# Mutating a minibinder against an Exiguobacterium NERD domain protein

The target was a NERD domain-containing protein from Exiguobacterium.

Target sequence: MLQVMTASVPEPPRRRFFGNKQVNTTTYETDALCNEIRHVCRFDWMLFERIRLSDTITIPFALIGPKGLFLLLQNDAAIEWMTEESCHVMDPVHGKRLFTPHPIDQSKRIVQAVRKALKEQGVTIPIHAMTLFPKAPQMRTERIKFPTGHTFKDVRAFIVSKKSSPVQEQERKQVAFYLAQHQE

Starting binder: SRRRSPIRMTRRQLRRVIRLFRYFLRQAIARGDKASIPNIRRLLRRALRFYRESLRRSRDNDDEEVAFFLD

Predicted complex (target, then binder):
């Protein structure tokens, strides 16, 4: 059963009270993601919204489960084509224009930052990252090894493609604690 | 000795940690994991105590830093 850890958290009760009446409100985007992945993320999975790494970097979704940590990254540019060396958009006024910084370079830096932070806490687990380009359905790629996609169906396929790893429950709990500490 | 450094976070971040500990407790109860329940309850009670103390110091500042000790 997938547990959703929303960014909006009600205040805890100030005194003991039977029944937790706190209401967690999910966004439409979060509900859409959950609908796509709930059947492939059935047991021991947690989804976190908006993990803040810096003043300028927030990971939209992080998912921790038996297959490791999934970082679901997003770029909203209408990318037309992307190689390892360059990334281009089509500007209606000026035509082909270089898009910088390169989205995959940014994604790789985010993954390395998370890996380093977890290693400093003594945790080494598989990290699977995918960058979604929801506004670039026509995007062409050439020799890009970093996982990319356009929809939450691509996220589901990405999760299914990964093998379960010997990630112990305690390591998953440590990752969940890290995510909770950094949630916006 | 004096080696246990606190974990520093904002009060906002501590709310997220409290929610996580509540989830771990519900999961332990549902699984019948009796060995884990006392420790999770202890961590949750401690986190709630630090949260409530922070509220007494500054009711309106969710960015107030809290020094939370795990043990």
């Amino acid at each position: 059963m997938l547990q959703v850890m929303t960014a909006s958290v009600p205040e805890p009760p100030r005194r003991r009270f039977f029944g937790n009446k706190q209401v967690n409100t999910t966004t439409y985007e979060t509900d859409a993601l959950c609908n796509e992945i709930r059947h492939v993320c059935r047991f021991d999975w947690m989804l976190f919204e908006r993990i803040r790494l810096s003043d300028t970097i927030t990971i939209p979704f992080a998912l921790i489960g038996p297959k490791g940590l999934f970082l679901l990254l997003q770029n909203d540019a209408a990318i037309e084509w992307m190689t390892e060396e360059s990334c281009h958009v089509m500007d209606p006024v000026h035509g082909k224009r270089l898009f910088t910084p390169h989205p995959i370079d940014q994604s790789k830096r985010i993954v390395q930052a998370v890996r380093k932070a977890l290693k400093e806490q003594g945790v080494t687990i598989p990290i699977h990252a995918m960058t979604l380009f929801p506004k670039a359905p026509q995007m062409r790629t050439e020799r890009i090894k970093f996982p990319t996609g356009h929809t939450f169906k691509d996220v589901r396929a990405f999760i299914v493609s990964k093998k379960s790893s010997p990630v112990q429950e305690q390591e998953r709990k440590q990752v969940a604690f890290y995510l909770a500490q950094h949630q916006e | 000795s004096r080696r246990r450094s606190p974990i520093r976070m904002t009060r906002r971040q501590l709310r997220r940690v409290i929610r996580l500990f509540r989830y771990f407790l519900r999961q332990a109860i549902a699984r019948g994991d009796k060995a884990s329940i006392p420790n999770i309850r202890r961590l949750l009670r401690r986190a709630l105590r630090f949260y409530r103390e922070s509220l007494r110091r500054s009711r309106d500042n969710d960015d107030e830093e809290v020094a939370f000790f795990l043990d």

Every structure and binding outcome here came from a computed prediction of the interface; none was measured.

## The binder's first helix and the target's chain ends

The first mutant, Arg16Asn, was predicted to improve binding and became the running best. On the binder's first helix, Arg16 had hydrogen-bonded to the backbone of target Ala7, Gln183 and Glu184. Asparagine kept only the Gln183 bond and rested against target Ala7 and Ala180. Since hydrogen bonds were lost, the likelier advantage was a shorter, uncharged side chain where the target's two ends met.

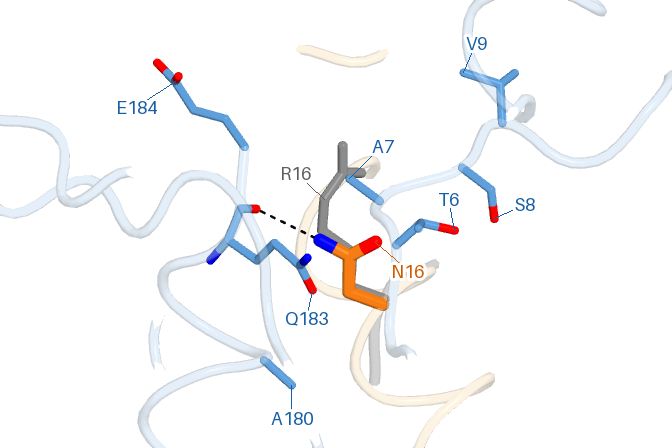
Arg16Asn, with the old side chain gray, the new one orange, and target residues including Ala7, Ala180 and Gln183 blue. Throughout, dashed lines are the polar contacts of just the one model drawn; the text follows the consensus of the predictions, so the two can differ.

Leu20Phe + Tyr23Ser + Phe24Glu + Arg59Ser had a strongly negative predicted effect. Phe20 kept the leucine's partners and added target Met46, but binder positions 23 and 24 both lost that methionine, and the binder shifted. Glu24 formed a salt bridge with target Lys173, apparently poor compensation for removing two aromatic rings. Position 59 stayed off the interface.

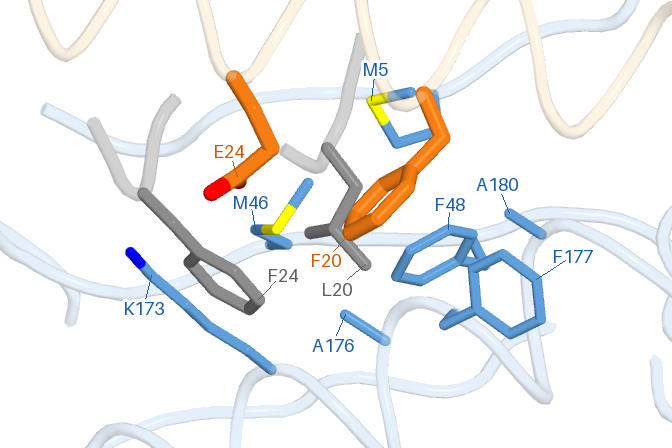
Leu20Phe and Phe24Glu among target Met5, Met46, Lys173 and Phe177.

Arg19Asn + Leu20Ile + Phe24Trp + Arg59Phe was predicted to impair binding. Asn19 lacked the arginine's hydrogen bonds to target Thr6, Ile20 traded target Ala176 and Phe177 for Phe48, and Trp24 kept target Lys173 but lost Met46. A poorer hydrophobic fit was plausible, though no single mutation could be blamed.

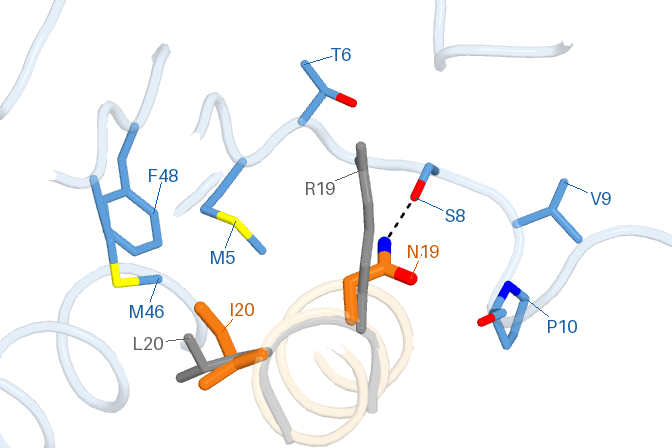
Leu20Ile and Arg19Asn near target Met5, Thr6 and Phe48.

For Arg15Trp + Val17Ala + Arg19Ser + Tyr51Met, the predicted effect was negative. Binder Val17 had nestled against target Phe177, Ala180 and Gln181, whereas alanine only grazed that surface. Ser19 lost the bonds to target Thr6. Trp15 reached target Pro10, but this seemingly did not offset the two shortened side chains.

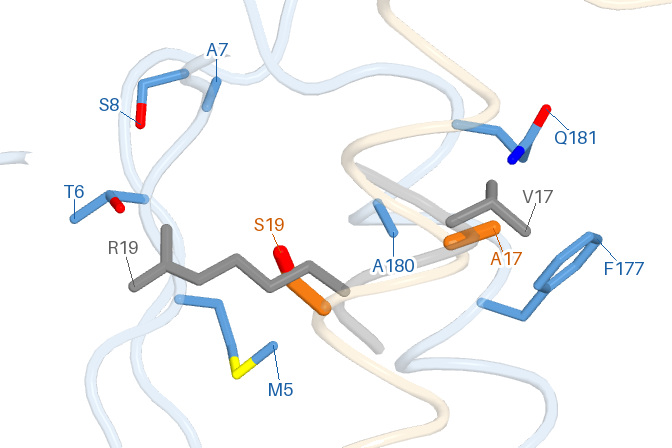
Arg19Ser and Val17Ala with target Met5, Thr6, Phe177 and Gln181.

Ser5Lys + Arg15Ala + Arg19Asn + Ile40Phe had a positive predicted effect, and all four mutations were carried forward. This time Asn19 hydrogen-bonded to target Ser8 and the Thr6 backbone, so its behavior depended on the accompanying changes. Ala15 lay against target Pro10, while Lys5 made no lasting contact. On the second helix, Phe40 reached target Lys173, where isoleucine had made no steady contact, and binder Leu70 settled on target Phe177. Any of these gains could have contributed.

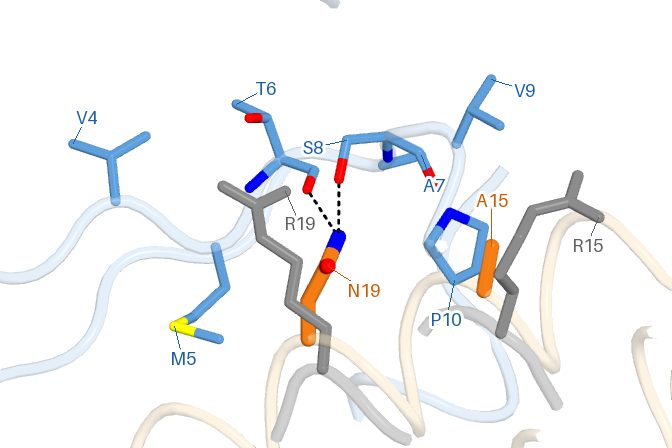
Arg19Asn and Arg15Ala beside target Thr6, Ser8 and Pro10.

Met9Asn + Leu20Val + Tyr51Leu + Arg52Asn was predicted to impair binding severely. The clearest change was at Val20, which kept target Met5 and gained Phe48 but lost Ala176, Phe177 and Ala180. Contacts at the other mutated positions changed little. Together with the earlier isoleucine, this suggested that β-branched residues, which also favor helices less than leucine does, spanned this site poorly.

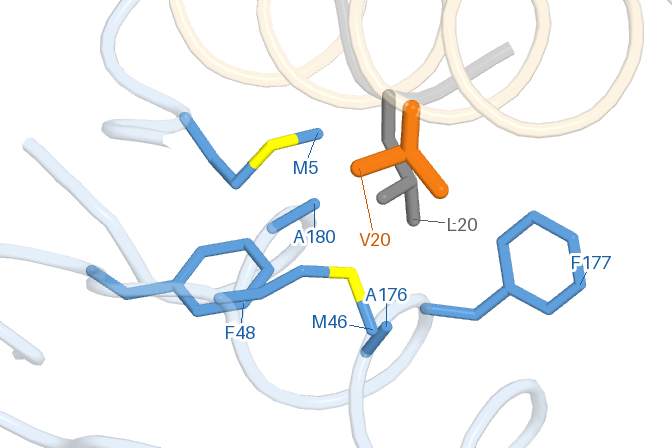
Leu20Val amid target Met5, Phe48, Ala176, Phe177 and Ala180.

## Along the target's N-terminal loop

Arg22Gln left predicted binding about the same and was not kept. The binder's arginine had leaned on target Pro10 and hydrogen-bonded to its backbone, while the glutamine merely brushed the target's own Gln22. The Pro10 interaction therefore looked dispensable.

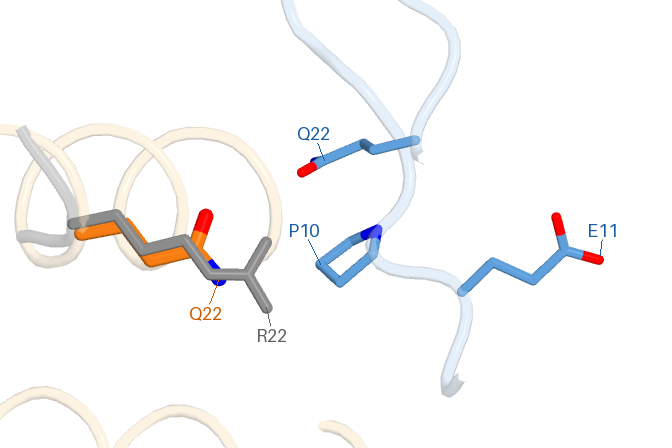
Binder Arg22Gln with target Pro10, Glu11 and Gln22.

The predicted effect of Asn19His was neutral, so asparagine stayed. Histidine exchanged the hydrogen bonds to target Thr6 and Ser8 for packing against Met5 and Ala7, while binder Asn16 gained bonds to target Ala7 and Gln183. The loop seemed to accept either arrangement.

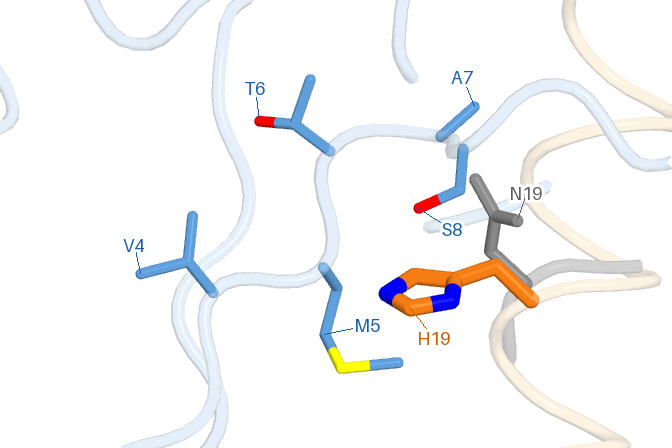
Asn19His along target Met5, Thr6, Ala7 and Ser8.

## The binder's tail and the target's C-terminal helix

Glu64Leu + Phe68Leu was predicted to improve binding, giving a new running best. Position 64 had no steady target contact before or after, and Leu68 only skimmed target Phe177, so their own contacts did not explain the result. The benefit may have been indirect, because nearby binder Leu70 now also lay against target Lys173 and Gln174.

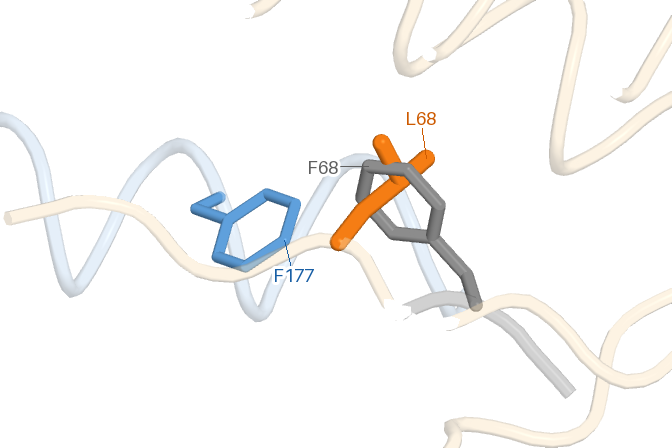
Phe68Leu near target Phe177, with the old binder laid onto the new pose.

Arg26Leu + Phe40Tyr + Phe69Tyr + Asp71Asn made little difference to predicted binding and was set aside. Tyr40 hydrogen-bonded to target Lys173 where phenylalanine had packed against it, possibly an even trade. The other three positions had at most glancing contacts in either form.

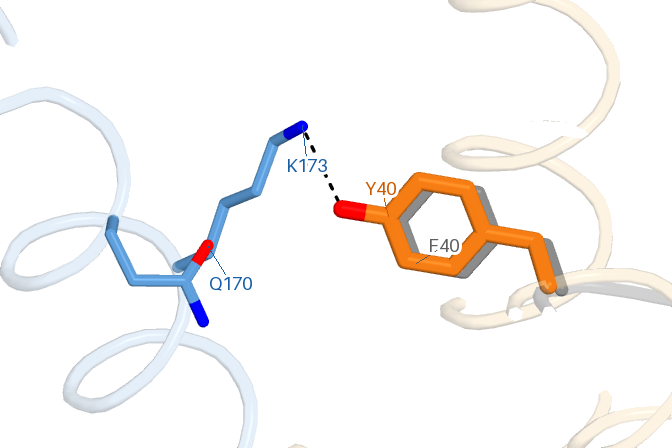
Phe40Tyr beside target Gln170 and Lys173.

With Val17Met + Leu70Asp, the predicted effect was negative. Met17 kept target Ala180 and Gln181 but lost Phe177, and Asp70 gave up the leucine's hold on target Lys173, Gln174 and Phe177. Binder Ile7 came off Phe177 as well. Although binder Phe24 gained contact with that ring, its reduced hydrophobic cover was a likely cost.

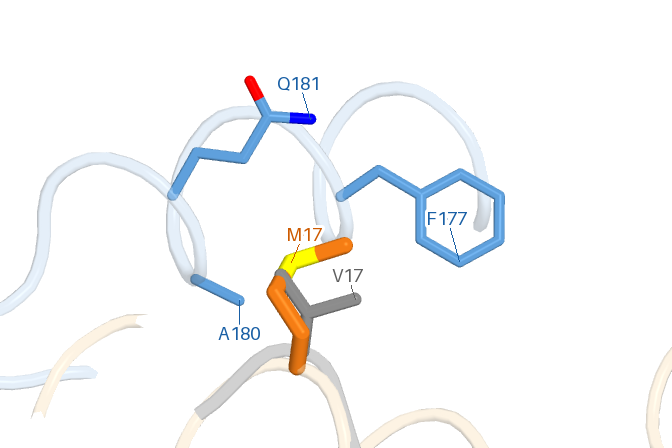
Val17Met facing target Phe177, Ala180 and Gln181.

## The rim and center of the interface

Ile7Glu + Gln13Trp + Ala15Leu + Arg31Leu was predicted to impair binding greatly, and the binder adopted a different pose. Previously, Ile7 had covered target Phe177 and Gln181, Gln13 had bonded to the Gln181 backbone, and Arg31 had formed salt bridges with target Asp44 and Glu169. Now Glu7 and Leu15 had no steady partners, Trp13 lay on target Met1, Gln3 and Pro10, and Leu31 met target Phe177. Removing anchors at both ends of the interface probably undid the original arrangement.

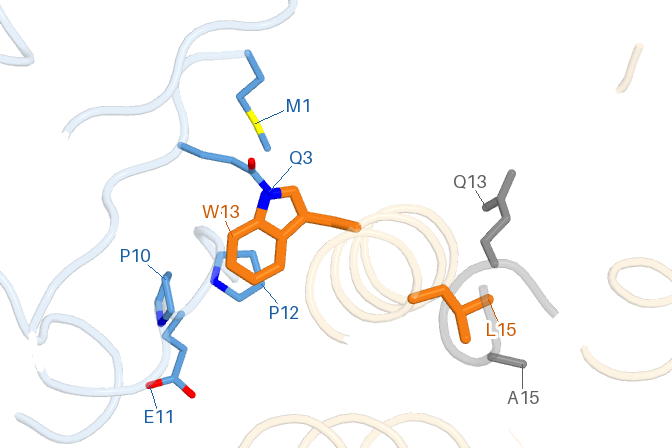
Gln13Trp and Ala15Leu with target Met1, Gln3 and Pro10, the old binder laid onto the new pose.

Asn16Arg + Arg31Glu + Ser36Asp + Arg46Thr had a negative predicted effect. Arg16 reversed the first mutation, bonding to the backbone of target Glu184 instead of Ala180 and Gln183. Glu31 lost the arginine's salt bridges and put a negative charge beside target Glu169, and binder Gln27 lost its bond to target Asp44. A new salt bridge from Asp36 to target Lys173 apparently could not compensate.

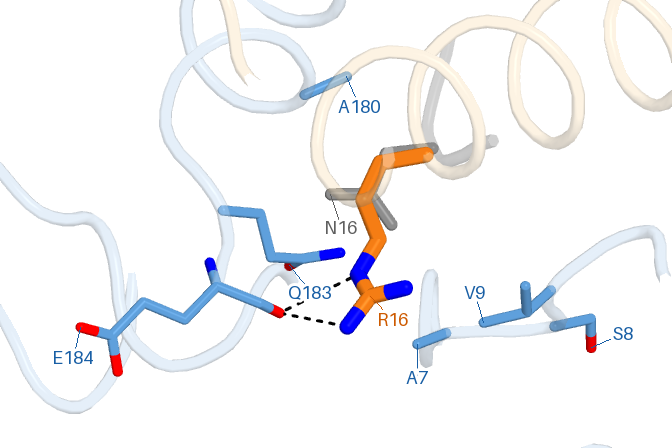
Asn16Arg among target Ala7, Ala180, Gln183 and Glu184.

Phe69Trp was predicted to leave binding essentially unchanged and was not retained. Either ring made only passing contact with target Phe177, so extra bulk at this binder loop position seemed to offer nothing.

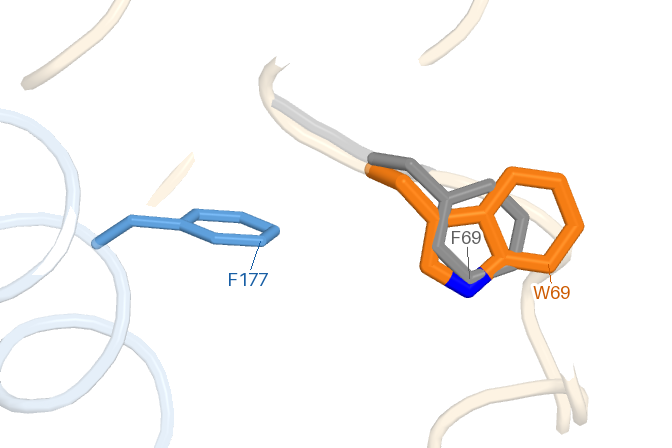
Phe69Trp near target Phe177.

Arg12Lys + Phe24Tyr was predicted to impair binding. Lys12 remained near the like charge of target Arg50 and added contact with Glu184, while Tyr24 kept the phenylalanine's partners, target Met46 and Lys173. These contacts offered no clear explanation, although elsewhere binder Asn19 let go of target Thr6 and Ala7.

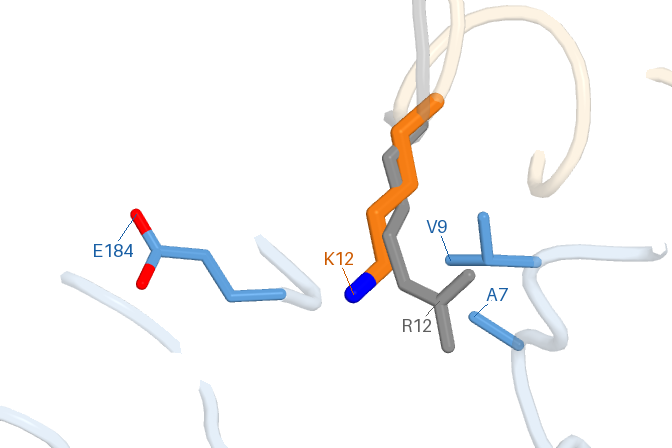
Arg12Lys with target Ala7, Val9 and Glu184.

Asn16Leu + Tyr23Arg had a roughly neutral predicted effect, and the running best stood. Leu16 replaced hydrogen bonds to the target backbone with broader packing that included target Met5, Ala7 and Phe48. Arg23 lost target Met5 but kept Gln3 and Met46, adding a hydrogen bond to Gln3 and a salt bridge to Asp44. Meanwhile binder Val17 lost target Ala180 and Gln181, so gains and losses may have canceled.

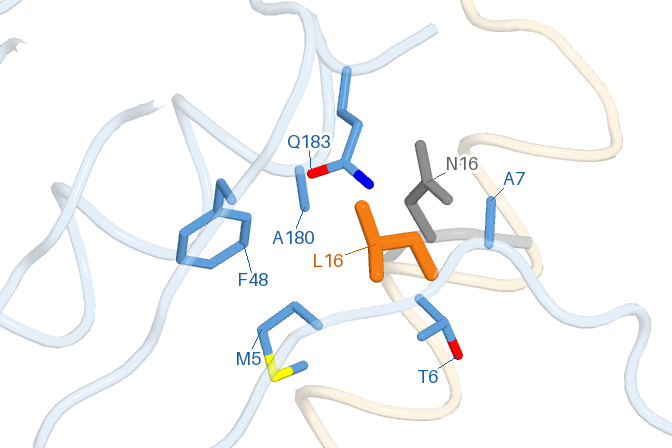
Asn16Leu among target Met5, Ala7, Phe48, Ala180 and Gln183.

## The whole interface

The overall best design carried Ser5Lys + Arg15Ala + Arg16Asn + Arg19Asn + Ile40Phe + Glu64Leu + Phe68Leu. It was predicted to bind far better than the starting binder, with a confidently modelled interface.

Final binder: SRRRKPIRMTRRQLANVINLFRYFLRQAIARGDKASIPNFRRLLRRALRFYRESLRRSRDNDDLEVALFLD

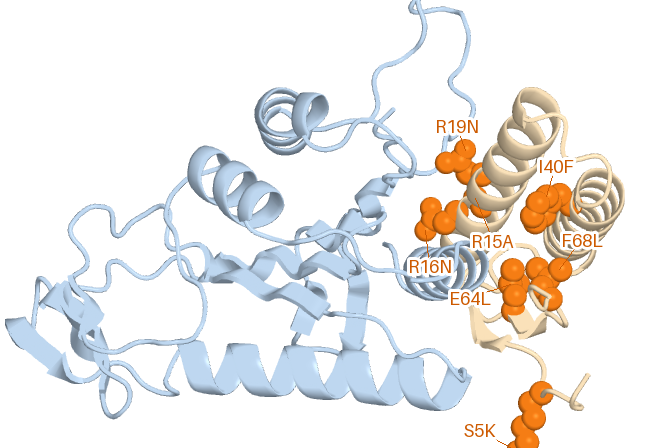
The final complex, with the target pale blue, the binder pale orange, and side chains that differ from the start as orange spheres.

The predictions favored a hydrophobic center around target Phe177, supplied by binder Ile7, Val17, Leu20, Phe21 and Leu70. Leucine appeared best suited to position 20, where it bridged target Met5 and the C-terminal helix. Alongside, the aromatic binder residues Tyr23 and Phe24 covered target Met46, and Phe24 and Phe40 lay against target Lys173.

Around this center, the predictions favored polar side chains that could reach the target's backbone: binder Gln13 to Gln181, Asn16 to Ala180 and Gln183, and Asn19 to Thr6. Position 16 seemed to prefer a modest, uncharged residue, and Arg16Asn was the only improvement isolated to one mutation. Binder Gln27 offered a hydrogen bond to target Asp44, and position 31 appeared to need a positive charge facing target Asp44 and Glu169. Binder positions 19, 22 and 69 tolerated single substitutions, while Leu16, Arg23 and Tyr40 were tolerated in combinations.

In the binder, the predictions disfavored arginine at 16, alanine or methionine at 17, β-branched residues at 20, replacement of Phe24, and acidic residues at 7, 31 or 70. Apart from the first, these cautions were inferred from mutants carrying several changes at once.